The binding site on Hpt from Saccharophagus degradans poses a mixed chemical problem. Its largely helical surface sets methionine, leucine and isoleucine side chains beside acidic, basic and amide groups, so a binder has to cover nonpolar surface without stranding charges away from water. The binder here is a 75-residue minibinder.

Target sequence: MSENQLDPEMIVSLKDILGDNFNSLIGQFEEDGQRRVDALGPAVRERDYDTINKQAHGLKGSARNLGANLLAEHCDVLEVAGKAQQDANLEQTLAAIQQAFAAAVAELESHRT

Starting binder: MKLSEEERKSLKKWLKIAKQMAKNLEEAIEELEEVEESDEEKIADVIRRISIALLILENISQLVKKMYLDNLINQ

Predicted starting complex, target first:
């Protein structure tokens, strides 16, 4: 299993493609992603499955756009659990999301100009 | 049109990303067709994903157009 939170080829390609727009895209991901991670905490604690499903879904999509594949995998697990209203491993999956998101943000910040 | 080695490498990278964005766009459109009209948050999320894919494709389009124009001028 890869330890990289980001697909390095994809990030380098996105920087080349987007030029000045790259920093804006990263900023949007970081702000939106942090908001969703913050919303997932209470939602998991309260077993608010609709919120779990919606926030995990959105974060999964954002992660895939930037090649954050491990984050997207964890988001998919939580999204599926929320859709099915399954009370299984929600806290463990959220912790994995929090760690993967923080690592992705740290790596993305290293690519900012 | 004769492309330099560097131009060919760049084009390959851009088109690989364009293919991924086209896939993302198709998936988002299919999802939008199935989402309930009253689910405003999910609709907004899908539209945002579409918008990001289109932004990336627009930038690739500008890069390809510039490459074409540069090769017409220099040939």
């Amino acid at each position: 299993m890869s330890e990289n939170q980001l697909d390095p080829e994809m990030i380098v390609s996105l920087k080349d493609i987007l030029g000045d727009n790259f920093n804006s895209l990263i900023g949007q991901f970081e702000e939106d992603g942090q908001r969703r991670v913050d919303a997932l905490g209470p939602a998991v604690r309260e077993r608010d499955y609709d919120t779990i499903n919606k926030q995990a879904h959105g974060l999964k999509g954002s992660a895939r756009n930037l090649g954050a594949n491990l984050l997207a995998e964890h988001c998919d697990v939580l999204e599926v659990a929320g859709k099915a209203q399954q009370d299984a491993n929600l806290e463990q999956t959220l912790a994995a999301i929090q760690q993967a998101f923080a690592a992705a943000v740290a790596e993305l910040e290293s690519h900012r100009t | 049109m004769k492309l330099s080695e560097e131009e060919r490498k760049s084009l390959k990278k851009w088109l690989k990303i364009a293919k991924q964005m086209a896939k993302n766009l198709e998936e988002a459109i299919e999802e939008l067709e199935e989402v309930e009209e009253s689910d405003e948050e999910k609709i907004a999320d899908v539209i945002r994903r579409i918008s990001i894919a289109l932004l990336i494709l627009e930038n690739i389009s500008q890069l390809v157009k510039k490459m074409y124009l540069d090769n017409l001028i220099n040939q």

All structures and changes in binding are computed predictions, unconfirmed by measurement. Each mutant is built on and compared with the template, the best design so far, and replaces it only if predicted to bind better. Residues belong to the binder unless marked as the target's.

## Mutant 1

With D39E/E41R/R48Y, the binder is predicted to bind the target less avidly. Loop residue D39 loses its salt bridge to target K54, and R41 finds no stable partner. In helix 2, Y48 rests against target Q28, giving up the salt bridge from R48 to target D32. The lost charge pairing plausibly accounts for the decline.

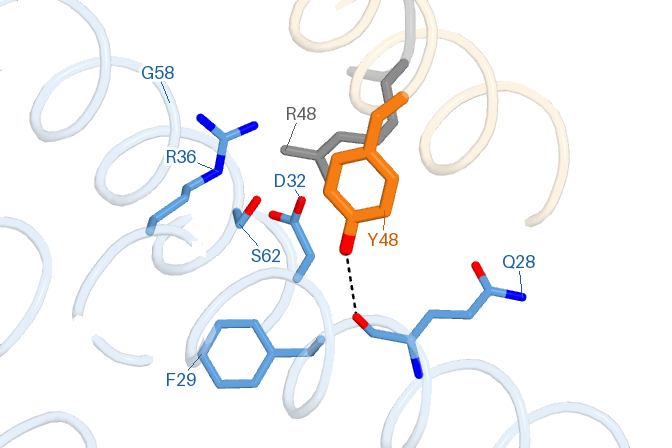
R48Y near target Q28, D32 and R36, with the old side chain gray, the new one orange and target residues blue. In every panel, a dashed line is a polar contact in that particular model; the text follows the consensus of the predictions, so the two can differ.

## Mutant 2

The binder bearing K16E/E31D/L63Q is expected to stick far worse than the template. No reliable pose emerges. In the template, K16 pairs with target E9, E31 hydrogen-bonds to target H57, and L63 lies against target I17. Charge reversal, shorter reach and added polarity could each contribute.

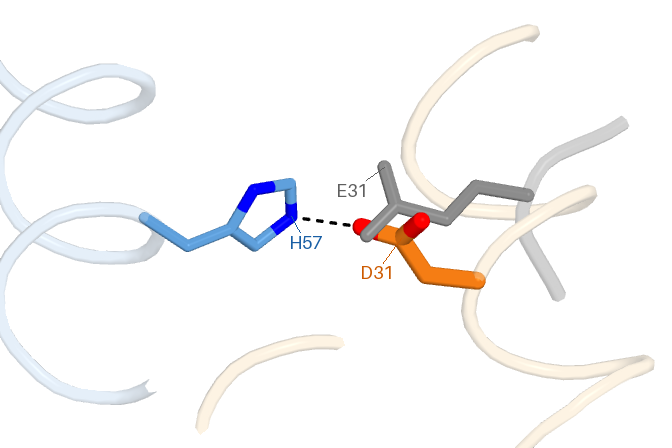
E31D beside target H57.

## Mutant 3

Here W14M/M21W lowers predicted binding. In helix 1, M14 keeps neither the hydrogen bond from W14 to target D16 nor its contact with target I17. W21 reaches target L25 and N65, but I52 loses contact with that asparagine, suggesting that the indole competes for occupied space.

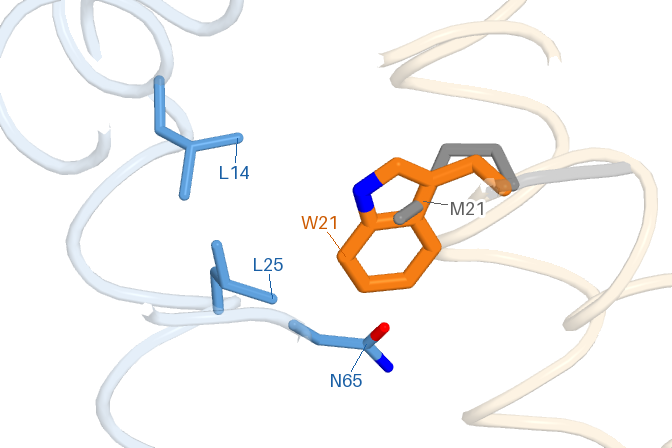
M21W near target L14, L25 and N65, with the old binder laid onto the new pose.

## Mutant 4

The complex of the target with the L63Y variant is modelled as much less tight than the template's. This substitution alone leaves no credible pose. L63, in helix 2, sits against target I17, where a larger, rigid ring with a hydroxyl probably fits poorly.

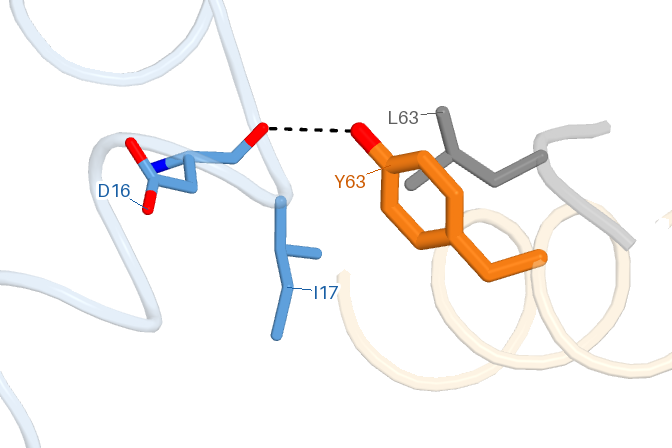
L63Y near target D16 and I17.

## Mutant 5

As for E41H, the binder ends up with about the same predicted binding. E41 only grazes target K54, and H41 makes no lasting contact, so little seems at stake. The distant salt bridge from K16 to target E9 also disappears, without evident cost.

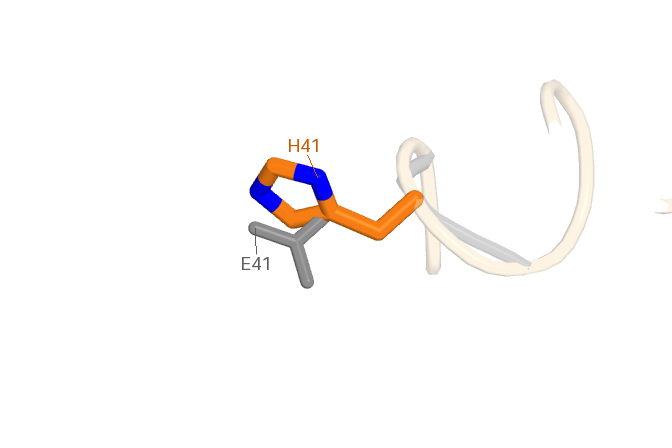
E41H, with the old binder laid onto the new pose and no target residue close enough to draw.

## Mutant 6

With Q20V/M21E, the model suggests that the binder may well bind more avidly. V20 brushes target M10 and R64, where Q20 had no steady partner. M21 scarcely reached target M10, whereas E21 lies against target N65 and replaces N24 as its hydrogen-bond partner. E27 also gains a salt bridge to target R64. A carboxylate suits the asparagine's amide NH₂, although either substitution could supply the gain. Both enter the template.

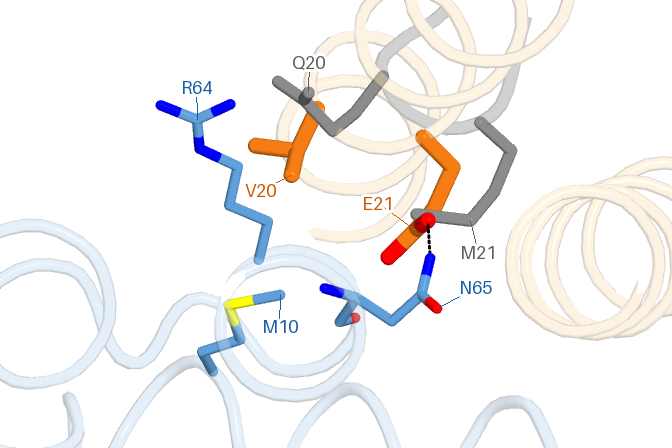
Q20V/M21E near target M10, R64 and N65.

## Mutant 7

The binder bearing D39K/R49E/I52V is predicted to stick worse than the template. K39 loses the salt bridge to target K54, E49 leaves target G61 to pair with target R36, and the shorter V52 keeps target L25 but loses target N65. The pose shifts, and the hydrogen bonds from W14 and E21 break, which may outweigh the new charge pairing.

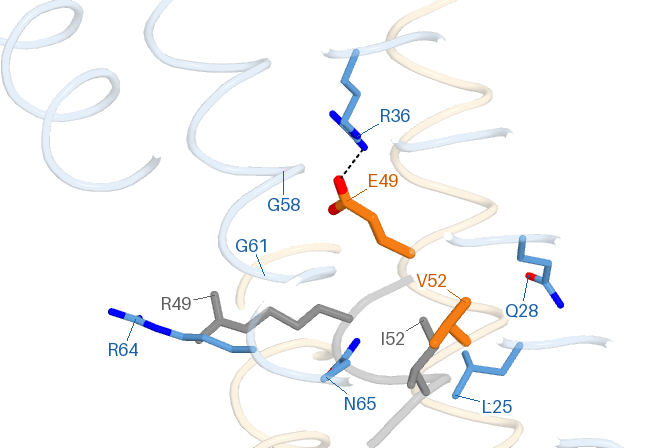
R49E/I52V near target L25, R36, G61 and N65.

## Mutant 8

Here D39G/E41S/I56E sharply lowers computed binding. No dependable pose remains. The template's D39 pairs with target K54, its E41 now hydrogen-bonds to target Q55, and I56 contacts target L14. Burying a carboxylate against leucine is a likely penalty, though it is not tested alone.

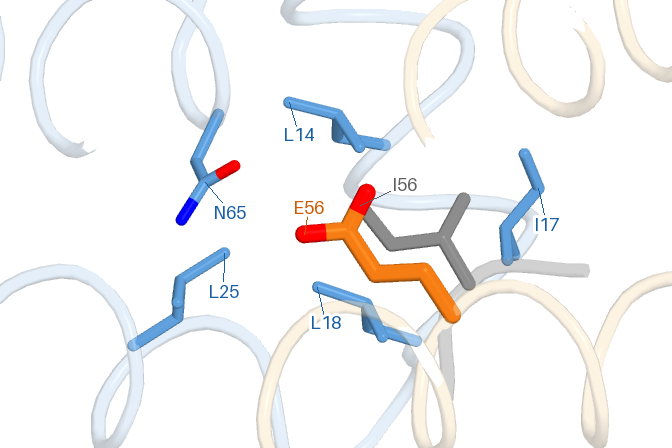
I56E near target L14, I17, L18 and L25.

## Mutant 9

The complex with the E41T/I52E variant is expected to be far weaker than the template's. The model cannot place this binder confidently. I52 normally nestles against target L25 and N65, and since position 41 earlier tolerated histidine, the charge introduced at 52 is the stronger suspect.

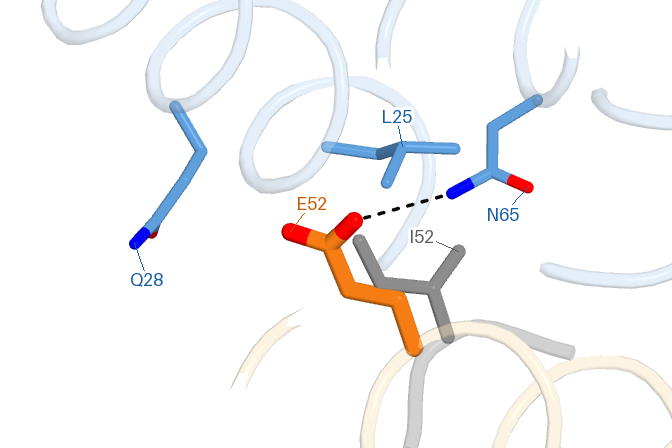
I52E near target L25, Q28 and N65.

## Mutant 10

As for R49T, the binder ends up binding better in the prediction. R49 lay against target G61, while T49 makes a backbone hydrogen bond to target N65. A compact side chain may let helix 2 settle over the glycine, which has no side chain to obstruct it. Although N59 loses contact with target L18 and E31 nears the like-charged target E79, R49T is carried forward.

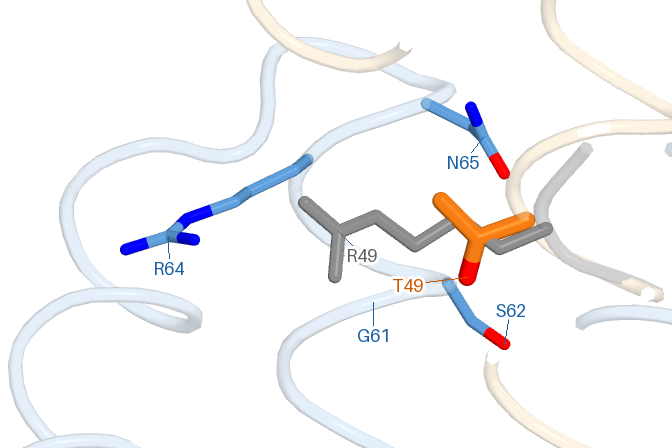
R49T near target G61, S62, R64 and N65.

## Mutant 11

With W14Y/I17V/R48K, the binder is expected to bind more avidly. Y14 stays against target I17 but drops the hydrogen bond to target D16. V17 keeps target M10 and I17 while releasing target S13. K48 forms a salt bridge to target D32, whereas R48 had come to merely skim target S62 and N65. Elsewhere, V20 settles against target M10, K16 pairs with target E9, and K42 with target E79. Better charge pairing and a closer helix 1 may both help, and all three substitutions are retained.

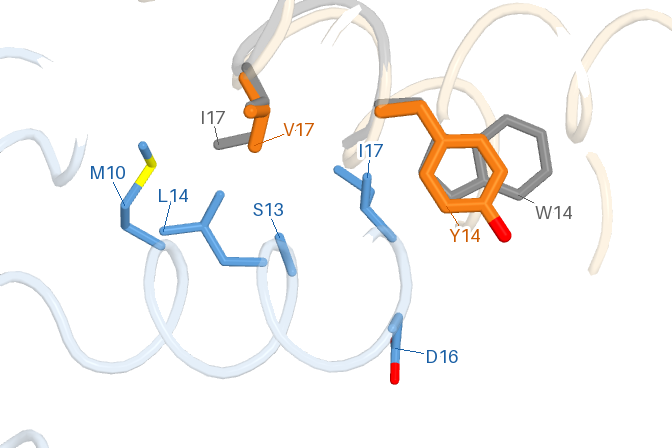
W14Y/I17V near target M10, S13, D16 and I17.

## Mutant 12

The binder bearing N24W is predicted to stick about as well as the template. Like N24, W24 leans on target R64 and hydrogen-bonds to its backbone, so the extra bulk apparently adds little. Y14 gains a hydrogen bond to target D16, while V20 loses target M10 and K42 loses target E79.

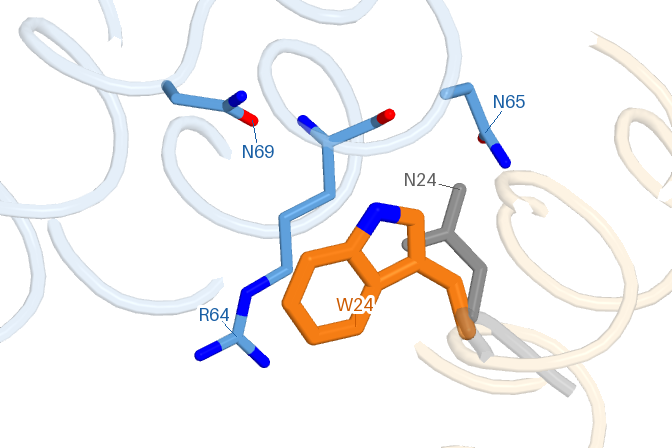
N24W near target R64, N65 and N69.

## Mutant 13

Here Y14K/K16M keeps modelled binding steady. K14 still touches target I17, presumably through its methylene groups, and takes over the salt bridge to target D16 from K13. M16 gives up the pairing with target E9, which again seems dispensable.

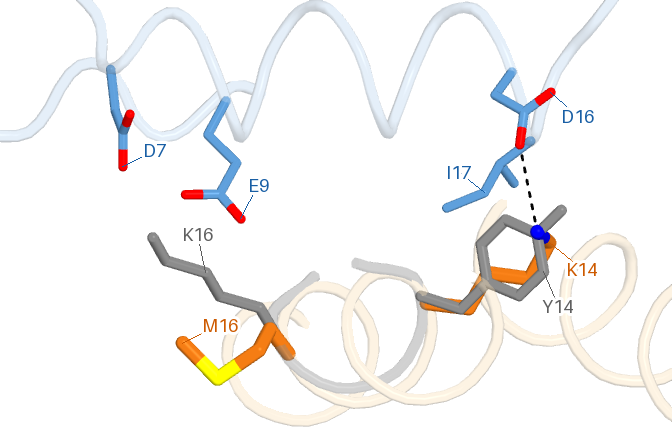
Y14K/K16M near target D7, E9, D16 and I17.

## Mutant 14

The complex with the N24V/V46I variant is computed to be tighter than the template's. V24 forgoes the hydrogen bond to the backbone of target R64 but stays against that residue, joined by E27. The longer I46 rests on target H57, which V46 only grazed, while E31 exchanges its packing against that histidine for a salt bridge to target K60. Nonpolar cover for the arginine's chain and the histidine's ring may explain the gain. The pair joins the template.

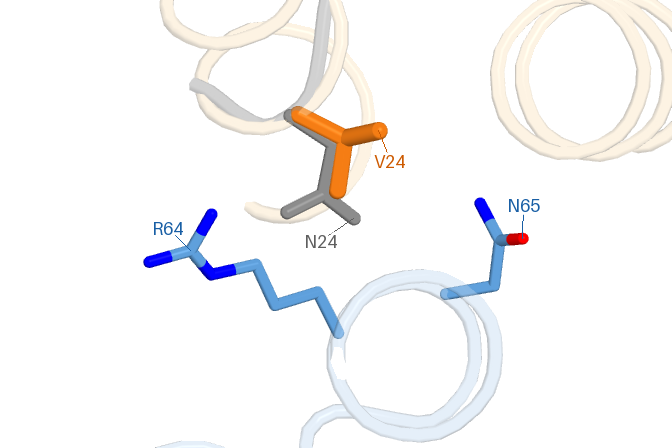
N24V beside target R64 and N65.

## Mutant 15

As for E31I/D45E/L63I, the binder ends up with weaker predicted binding. I31 touches target H57 but can neither hydrogen-bond to it nor pair with target K60. E45 keeps target R36 and G58 and also reaches target H57, which I46 now loses. I63 still meets target I17. The lost polar bonds and rearrangement around the histidine are plausible causes.

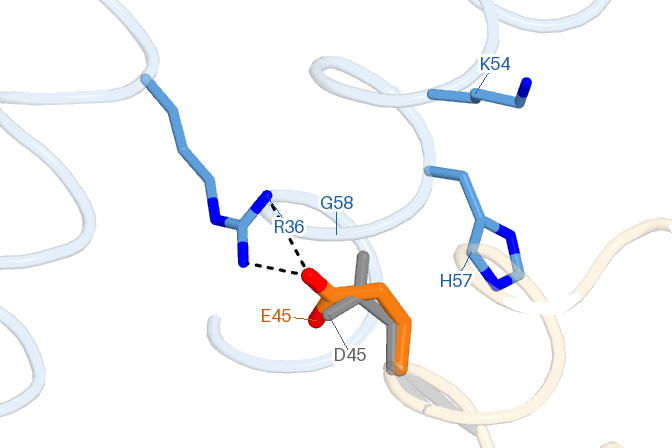
D45E near target R36, K54, H57 and G58.

## Mutant 16

With E31Q/K42A/I60V, the binder is predicted to bind less avidly. Neutral Q31 loses the bonds to target H57 and K60. A42 gives up the hydrogen bond to target N53, the salt bridge to target E79 and most contact with target H57. V60 remains against target I17, so the polar losses are the likelier explanation.

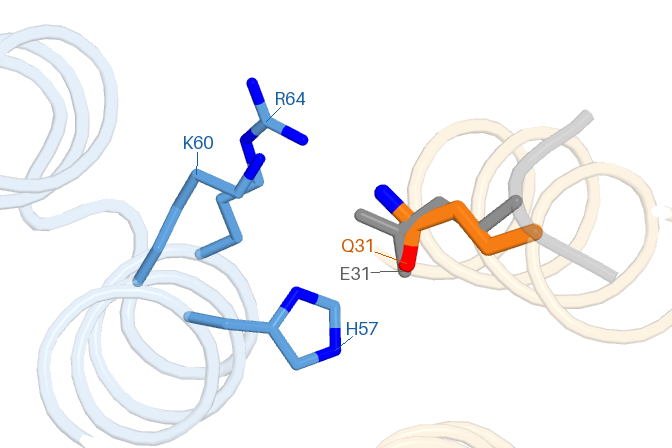
E31Q near target H57, K60 and R64.

## Mutant 17

The binder bearing K13G/E37P/K42I is expected to stick about as well as the template. G13 loses the salt bridge to target D16, which Y14 now engages, and loop position 37 has no steady contact before or after. I42 trades the bonds to target N53 and E79 for packing against target K54 and H57, suggesting that nonpolar bulk can stand in for charge here.

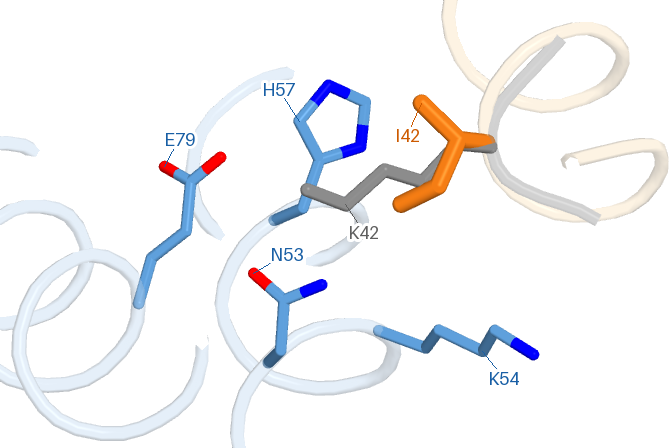
K42I near target N53, K54, H57 and E79.

## Mutant 18

Here I60V leaves predicted binding essentially unchanged. Valine preserves the contact with target I17 despite being one carbon smaller. This points toward positions 31 and 42 as the source of the decline in mutant 16.

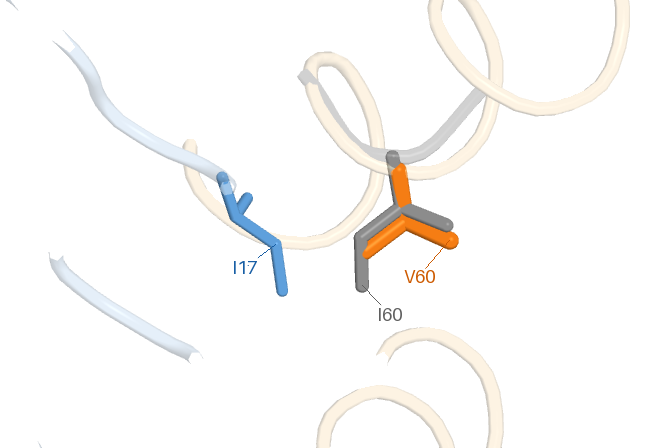
I60V beside target I17.

## Mutant 19

The complex with the K13G variant is modelled as about as tight as the template's. G13 only skims target S13 and cannot pair with target D16. Y14 instead touches and hydrogen-bonds to that aspartate, and V17 reaches target L14, which may offset the loss.

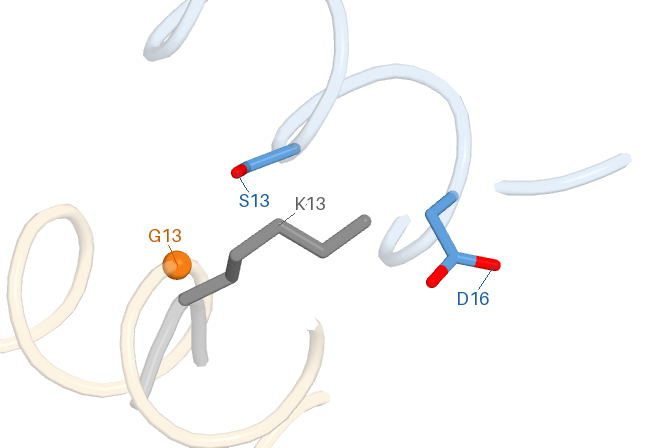
K13G near target S13 and D16.

## What the target favors

The best design is mutant 14, which carries W14Y/I17V/Q20V/M21E/N24V/V46I/R48K/R49T and is predicted to bind far better than the starting binder.

Final sequence: MKLSEEERKSLKKYLKVAKVEAKVLEEAIEELEEVEESDEEKIADIIKTISIALLILENISQLVKKMYLDNLINQ

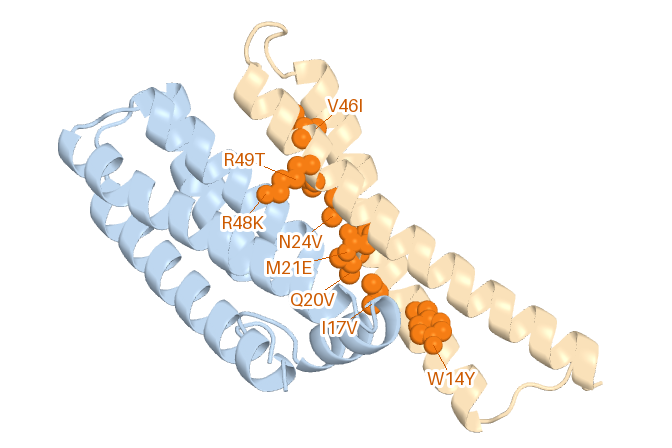
The final complex, with the target pale blue, the binder pale orange and side chains that differ from the start as orange spheres.

The predictions favor aliphatic side chains over the target's nonpolar patch: V17 and V20 at target M10, I52 at target L25, I56 at target L14, and I60 and L63 at target I17, alongside Y14 and N59. Position 60 accepts valine equally well. Threonine is preferred to arginine at 49, over target G61, and V24 with I46 provides cover for target R64 and H57.

Around this core, the favored design places acids at 21, 27, 31 and 45, facing target N65, R64, H57/K60 and R36 respectively, and lysine at 48 facing target D32. Position 42 appears to accept lysine or isoleucine, while the salt bridges from 13 and 16 seem optional.

The clearest change to avoid is tyrosine at 63. The predictions also disfavor acids at 52 or 56 and replacement of E31, although these are seen only alongside other substitutions.